The target was a histidine kinase from Saccharophagus degradans, possibly a single domain of it: MAIKGVIICKNEDSHLAAADIGWGEGIVVELSDSSDVKIGDTLSGLSRGYMVTPCYNETSQSVLTVTVLSGGLPMDAACEIVSNEFERIAS

The starting nanobody, numbered sequentially rather than by an antibody scheme, was: QVQLVESGGGLVQPRGSLRLSCAASGFTRSIIFMSWYRQAPGKEREMVSTIFVKYGYTNYSDSVKGRFTISRDNAKNTVYLHMNSLKPEDTAVYYCNAKSNKFRPWGQGTQVTVSS

This is the structural model for those sequences.
Amino acid sequence: MAIKGVIICKNEDSHLAAADIGWGEGIVVELSDSSDVKIGDTLSGLSRGYMVTPCYNETSQSVLTVTVLSGGLPMDAACEIVSNEFERIAS
Amino acid sequence: QVQLVESGGGLVQPRGSLRLSCAASGFTRSIIFMSWYRQAPGKEREMVSTIFVKYGYTNYSDSVKGRFTISRDNAKNTVYLHMNSLKPEDTAVYYCNAKSNKFRPWGQGTQVTVSS
Repeated sequence: MAIKGVIICKNEDSHLAAADIGWGEGIVVELSDSSDVKIGDTLSGLSRGYMVTPCYNETSQSVLTVTVLSGGLPMDAACEIVSNEFERIAS
Repeated sequence: QVQLVESGGGLVQPRGSLRLSCAASGFTRSIIFMSWYRQAPGKEREMVSTIFVKYGYTNYSDSVKGRFTISRDNAKNTVYLHMNSLKPEDTAVYYCNAKSNKFRPWGQGTQVTVSS
């Protein structure tokens, strides 16, 4: 089942991004090293629960492949997961 | 070196139960999430369930929702898949993976066979 999503957050270290798929839901995806996806881009051809899915970046008019790593999550939770850095030990 | 080791697979009758384990070792950074996938012969590998470690969110595919439960041992980097009400269509090799940096390593897989 193909869906559209808008990239709301990215993490360059983990290559994770969260896509807003509507109704307060987000999904977490893994971007390939070669992808050039920016916050605000609209991707079509997303799906829930697939490992690897071909997509179209409608903003840049280019084709890419992403790995979908989650089903629907609250959008803010998806962004928190994506923005999660490795924990630092202050001491 | 990073290792993921699945265990707990086997032969089970329909409506039976199994618990799969995935033990993670050698990770130098906190694990963000751990997932179970499965692949039946002639089919694509599909996501079964994911647990997001820090926040405790869980996801399930529609095909297993209500029958399978993913959990994590808080004291270990071990994730479990509790499988109940098993059906022949659940027959597959079950794989674990984990994400802690840009790499997402996989385990070797464990076979689950539900006899019809």

All structures and outcomes here were computed, and none was measured in a laboratory.

The first step, R104F, replaced a CDR3 arginine that formed a salt bridge with target E30. The modelled interface deteriorated. Phenylalanine only grazed E30, while binder K99 lost its packing against target L16 and binder K102 its packing against target H15. Removing the charge pair probably loosened the surrounding loop.

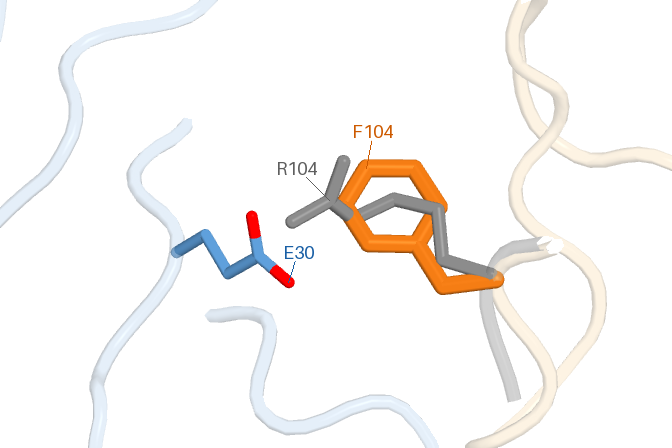
R104F beside target E30, with the old binder laid onto the new pose, the old side chain in gray, the new one in orange and target residues in blue. Here and below, any dashes link polar atoms that lie close in one sampled model; the discussion ignores those that don't recur across predictions.

R104L exchanged the same partner of target E30 for leucine. The predicted loss was large. The variant could not be placed reliably on the target, so its contacts were unknown, but leucine had no way to pair with a carboxylate.

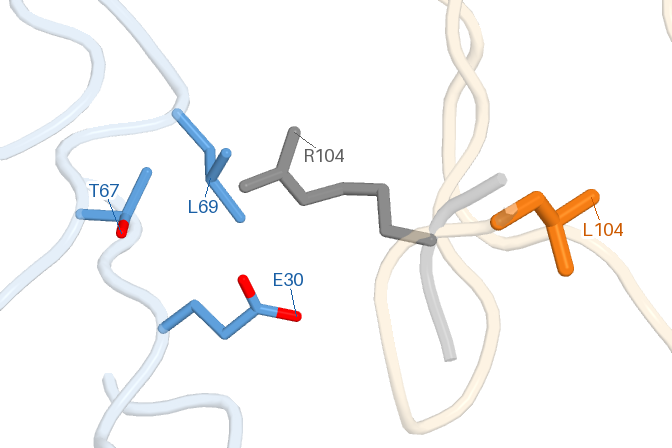
R104L laid onto the earlier design's pose, near target E30, T67 and L69.

R104I tried a β-branched side chain in place of that salt-bridging arginine. This was computed to be strongly unfavorable, and again the binding mode was uncertain. Together, these substitutions suggested that the starting design needed a charged or polar group here, and R104 stayed.

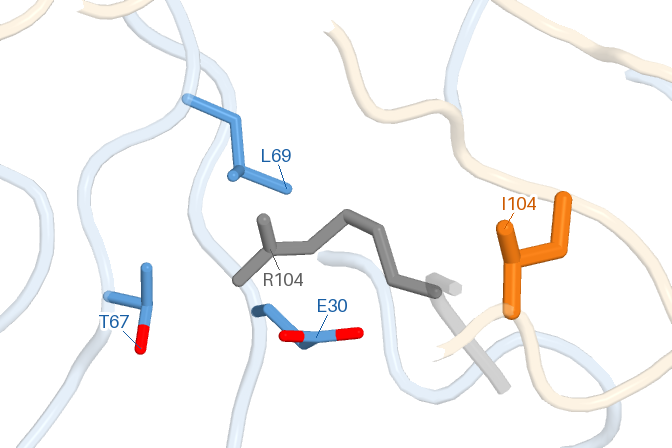
R104I laid onto the earlier design's pose, near target E30, T67 and L69.

Elsewhere in CDR3, N101R replaced an asparagine that only brushed target S14. Predicted binding was improved, and this variant became the running best. Arginine formed a salt bridge with target D13 and lay against both D13 and F86. Its length and charge apparently reached partners that asparagine could not.

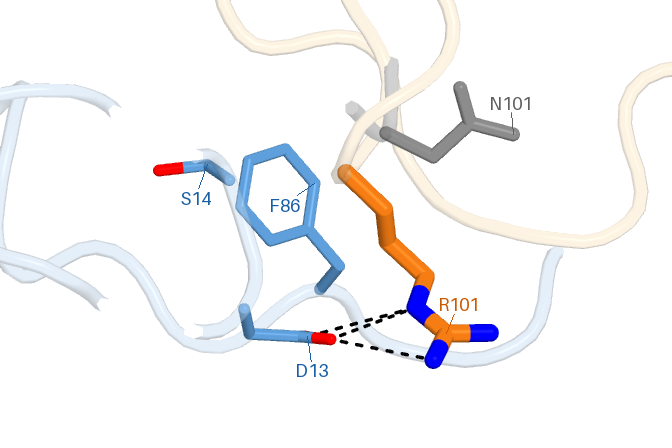
N101R with target D13, S14 and F86.

In CDR2, F52I changed a phenylalanine that rested against target S70, L73 and I81. The substitution was predicted to weaken binding. Isoleucine kept only I81, and losses elsewhere included the backbone hydrogen bond between binder K102 and target D13. The smaller side chain probably could not span this largely nonpolar patch.

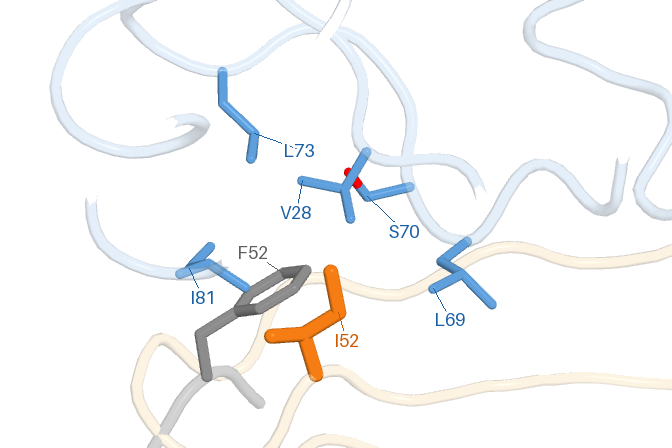
F52I with target V28, L69, S70, L73 and I81.

Y57F removed the hydroxyl from a CDR2 tyrosine lying against target L73, P74 and A77. Predicted binding was essentially unchanged, and the running best kept its tyrosine. Phenylalanine held L73 and A77 and traded P74 for I81, suggesting that the ring did the work.

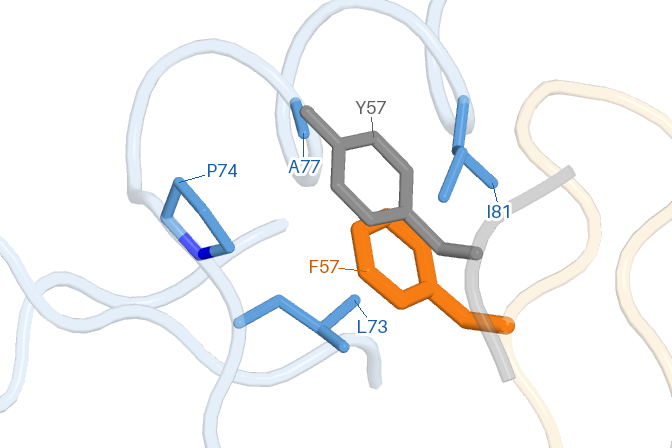
Y57F with target L73, P74, A77 and I81.

N59M replaced a CDR2 asparagine that touched target G71 and hydrogen-bonded to its backbone. The result was a predicted loss. Methionine settled against target S70 and L73 instead, and that packing apparently did not make up for the hydrogen bond.

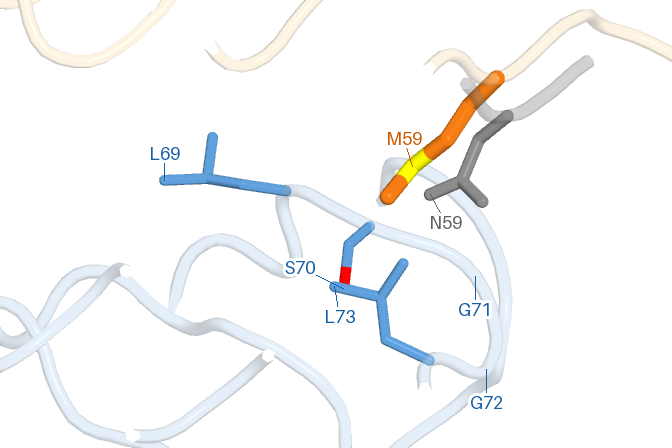
N59M with target L69, S70, G71, G72 and L73.

R101K kept the positive charge at the position where arginine contacted target F86 and paired with D13. Predicted binding was reduced. Lysine still touched both residues, and binder K102 gained contact with D13, but the salt bridge was gone. Charge alone seemed insufficient without the reach and geometry of arginine's guanidinium group.

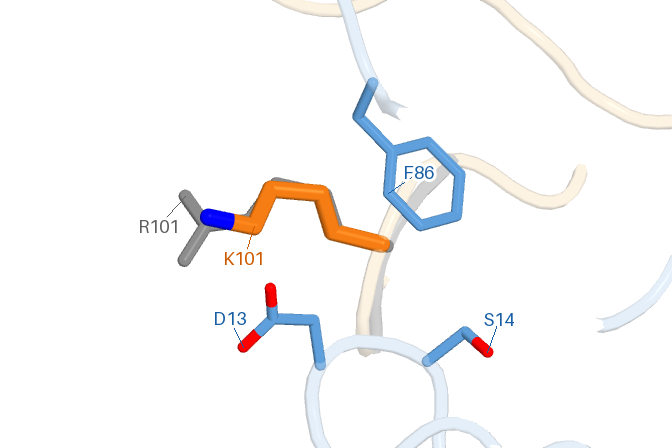
R101K with target D13, S14 and F86.

In CDR1, T28S trimmed a threonine whose backbone hydrogen-bonded to that of target I89. The modelled interface stayed about the same, and the substitution was not carried forward. Serine made the same bond, which likely explained why the missing methyl group mattered little.

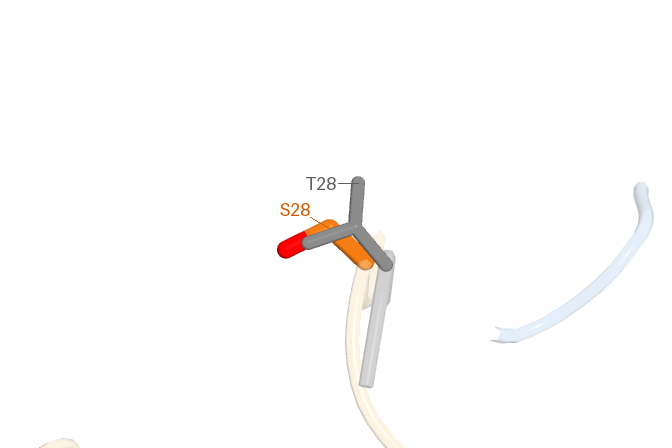
T28S, with no target residue close enough to be drawn.

F33Y added a hydroxyl to a CDR1 phenylalanine that sat against target L69. The modelled interface improved, giving a new running best that also carried N101R. Tyrosine retained L69 and hydrogen-bonded to target E30, plausibly suiting a spot where a nonpolar side chain neighbored an acidic one. Other contacts shifted too: binder S35 gained a hydrogen bond to target Y50, binder N59 gained one to the backbone of target R48, and binder M47 met target M51. Among the losses was the salt bridge from binder R104 to E30, so that pair was evidently dispensable in this setting.

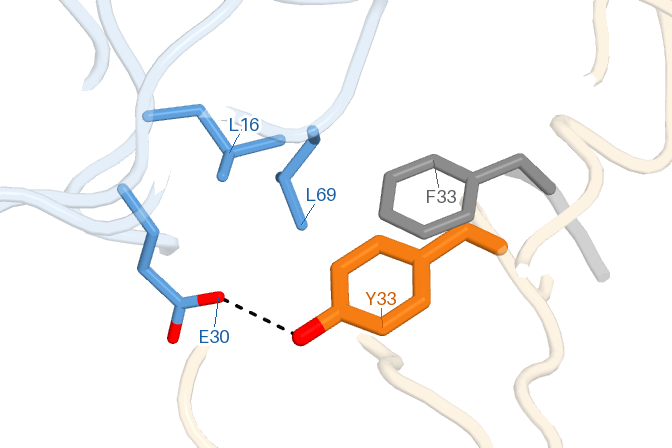
F33Y with target L16, E30 and L69.

R101D reversed the charge of the arginine paired with target D13. It was computed to be unfavorable. Aspartate made only marginal contact with target D13 and S14, probably because it was short and repelled by D13. Binder R29 took up a salt bridge with D13, but binder S30, S35 and N59 lost hydrogen bonds to the target.

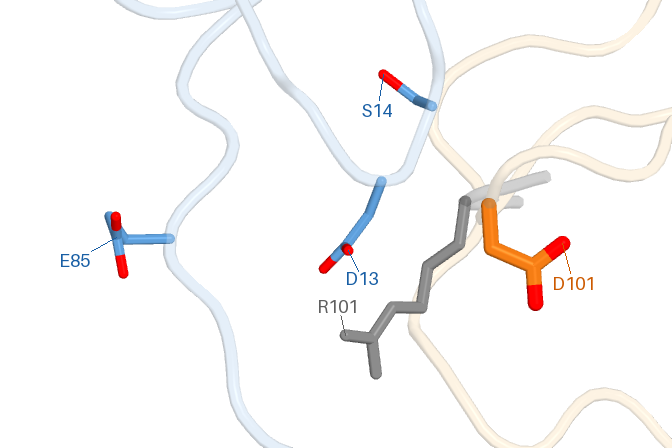
R101D with target D13, S14 and E85.

Y55G removed a CDR2 side chain that leaned on target E80 and I81, both in a helix. There was no appreciable predicted change, and the running best was retained. Glycine made no lasting target contact, while binder S49 and T50 gained hydrogen bonds to target Y50 and binder S30 and S35 lost theirs. Either the tyrosine contributed little or the rearrangement offset its removal.

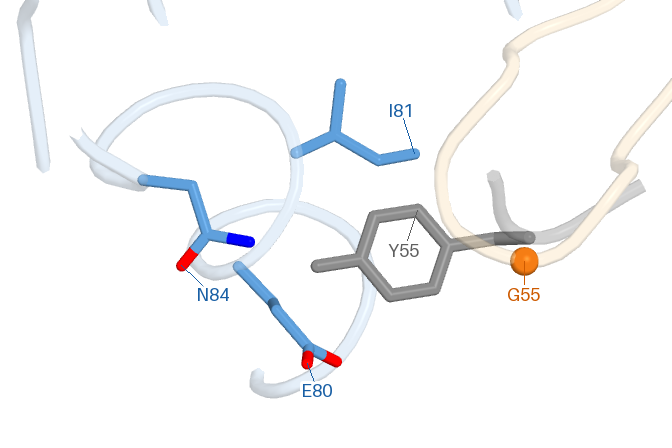
Y55G with target E80, I81 and N84.

F52W enlarged the ring that by then contacted target V28, L69, S70 and I81. The modelled interface deteriorated sharply. Tryptophan kept all but S70, yet despite some gains elsewhere, binder Y33 lost its hydrogen bond to target E30 and binder S35 its bond to target Y50. The bulkier ring may have displaced its neighbors. With isoleucine also disfavored, the site appeared to fit phenylalanine closely.

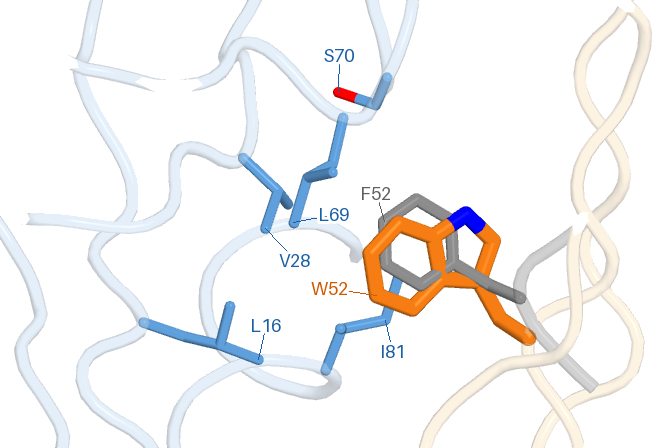
F52W with target L16, V28, L69, S70 and I81.

T50E put glutamate in place of a CDR2 threonine that lay against target Y50. A large predicted loss followed. No dependable arrangement of the complex emerged, so the cause was uncertain, although burying a longer, charged side chain there could have been costly.

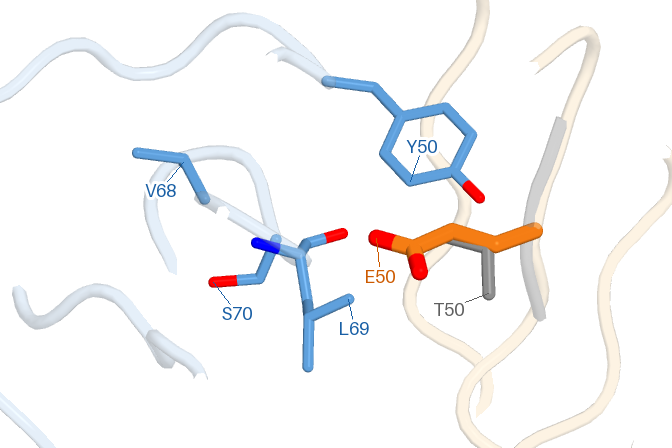
T50E laid onto the earlier design's pose, near target Y50, V68, L69 and S70.

R101H offered histidine in place of the arginine bridging to target D13. It was predicted to weaken binding greatly. Histidine, shorter and mostly neutral, touched D13 without a salt bridge. Binder R104 regained its pairing with target E30, but binder S30, S35 and N59 lost hydrogen bonds. The contacts did not explain why this fared worse than aspartate.

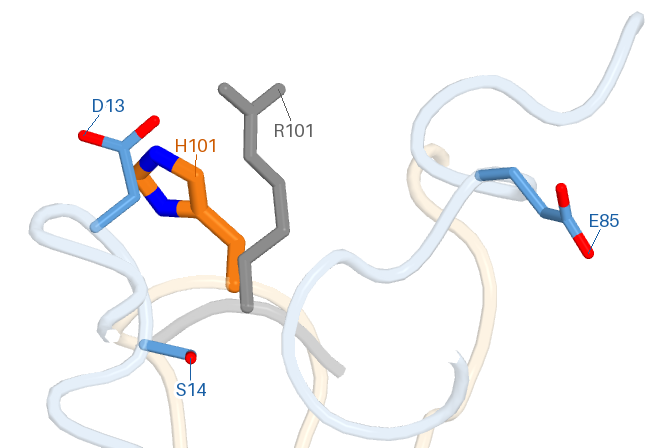
R101H with target D13, S14 and E85.

S30P replaced a CDR1 serine that bonded to the backbone of target E87 through both its own backbone and its hydroxyl. Predicted binding was reduced. Proline made no stable target contact, and hydrogen bonds around target Y50 were reshuffled. Having neither a backbone NH nor a hydroxyl, it was probably unable to take over serine's role.

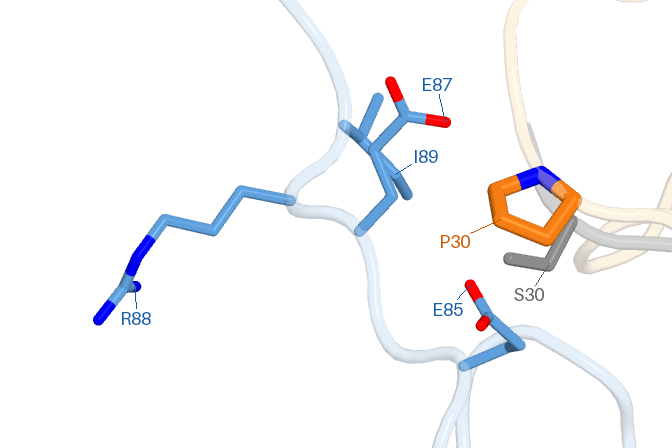
S30P with target E85, E87, R88 and I89.

Y55W enlarged the aromatic side chain resting on target E80 and I81. The predicted gain was large, and the variant became the running best. Tryptophan kept those contacts and extended to target N84. Binder R29 also gained packing against target F86 and R88 and a hydrogen bond to the F86 backbone, while binder F52 lost contact with target S70. Since glycine had been tolerated, the broader ring probably added support that tyrosine had not supplied.

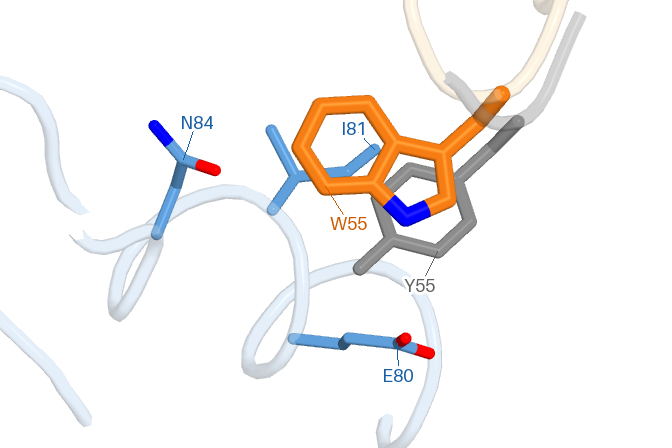
Y55W with target E80, I81 and N84.

The overall best design combined F33Y, Y55W and N101R. Its interface was modelled with confidence and was computed to be far more favorable than the starting one: QVQLVESGGGLVQPRGSLRLSCAASGFTRSIIYMSWYRQAPGKEREMVSTIFVKWGYTNYSDSVKGRFTISRDNAKNTVYLHMNSLKPEDTAVYYCNAKSRKFRPWGQGTQVTVSS

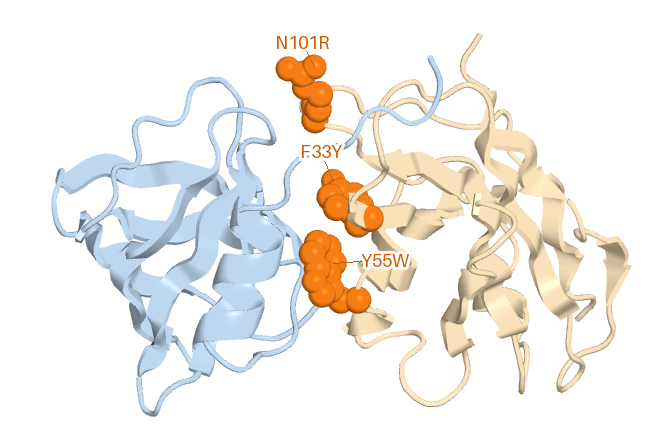
The final complex, with the target in pale blue, the binder in pale orange and the side chains that differ from the start as orange spheres.

Against this target, the predictions favored an aromatic binder surface supported by well-placed polar groups. Binder position 55 did best with tryptophan across target E80, I81 and N84. Position 52 called for phenylalanine against target V28, L69 and I81, and position 33 for tyrosine, which could both cover target L69 and bond to E30. Position 101 preferred arginine for target D13 and F86. Serine at binder position 30 and asparagine at 59 were worth keeping, apparently for their hydrogen bonds to the target backbone. Binder K99, which paired with target E30, and I32, which contacted target L16, I81, N84 and F86, also belonged to the interface but were never varied. Position 28 accepted serine or threonine, and position 57 phenylalanine or tyrosine.

The predictions argued against isoleucine or tryptophan at binder position 52, glutamate at 50, proline at 30, methionine at 59, and lysine, histidine or aspartate at 101. They also disfavored hydrophobic side chains at 104, although these were tried only before Y33 was present to engage target E30.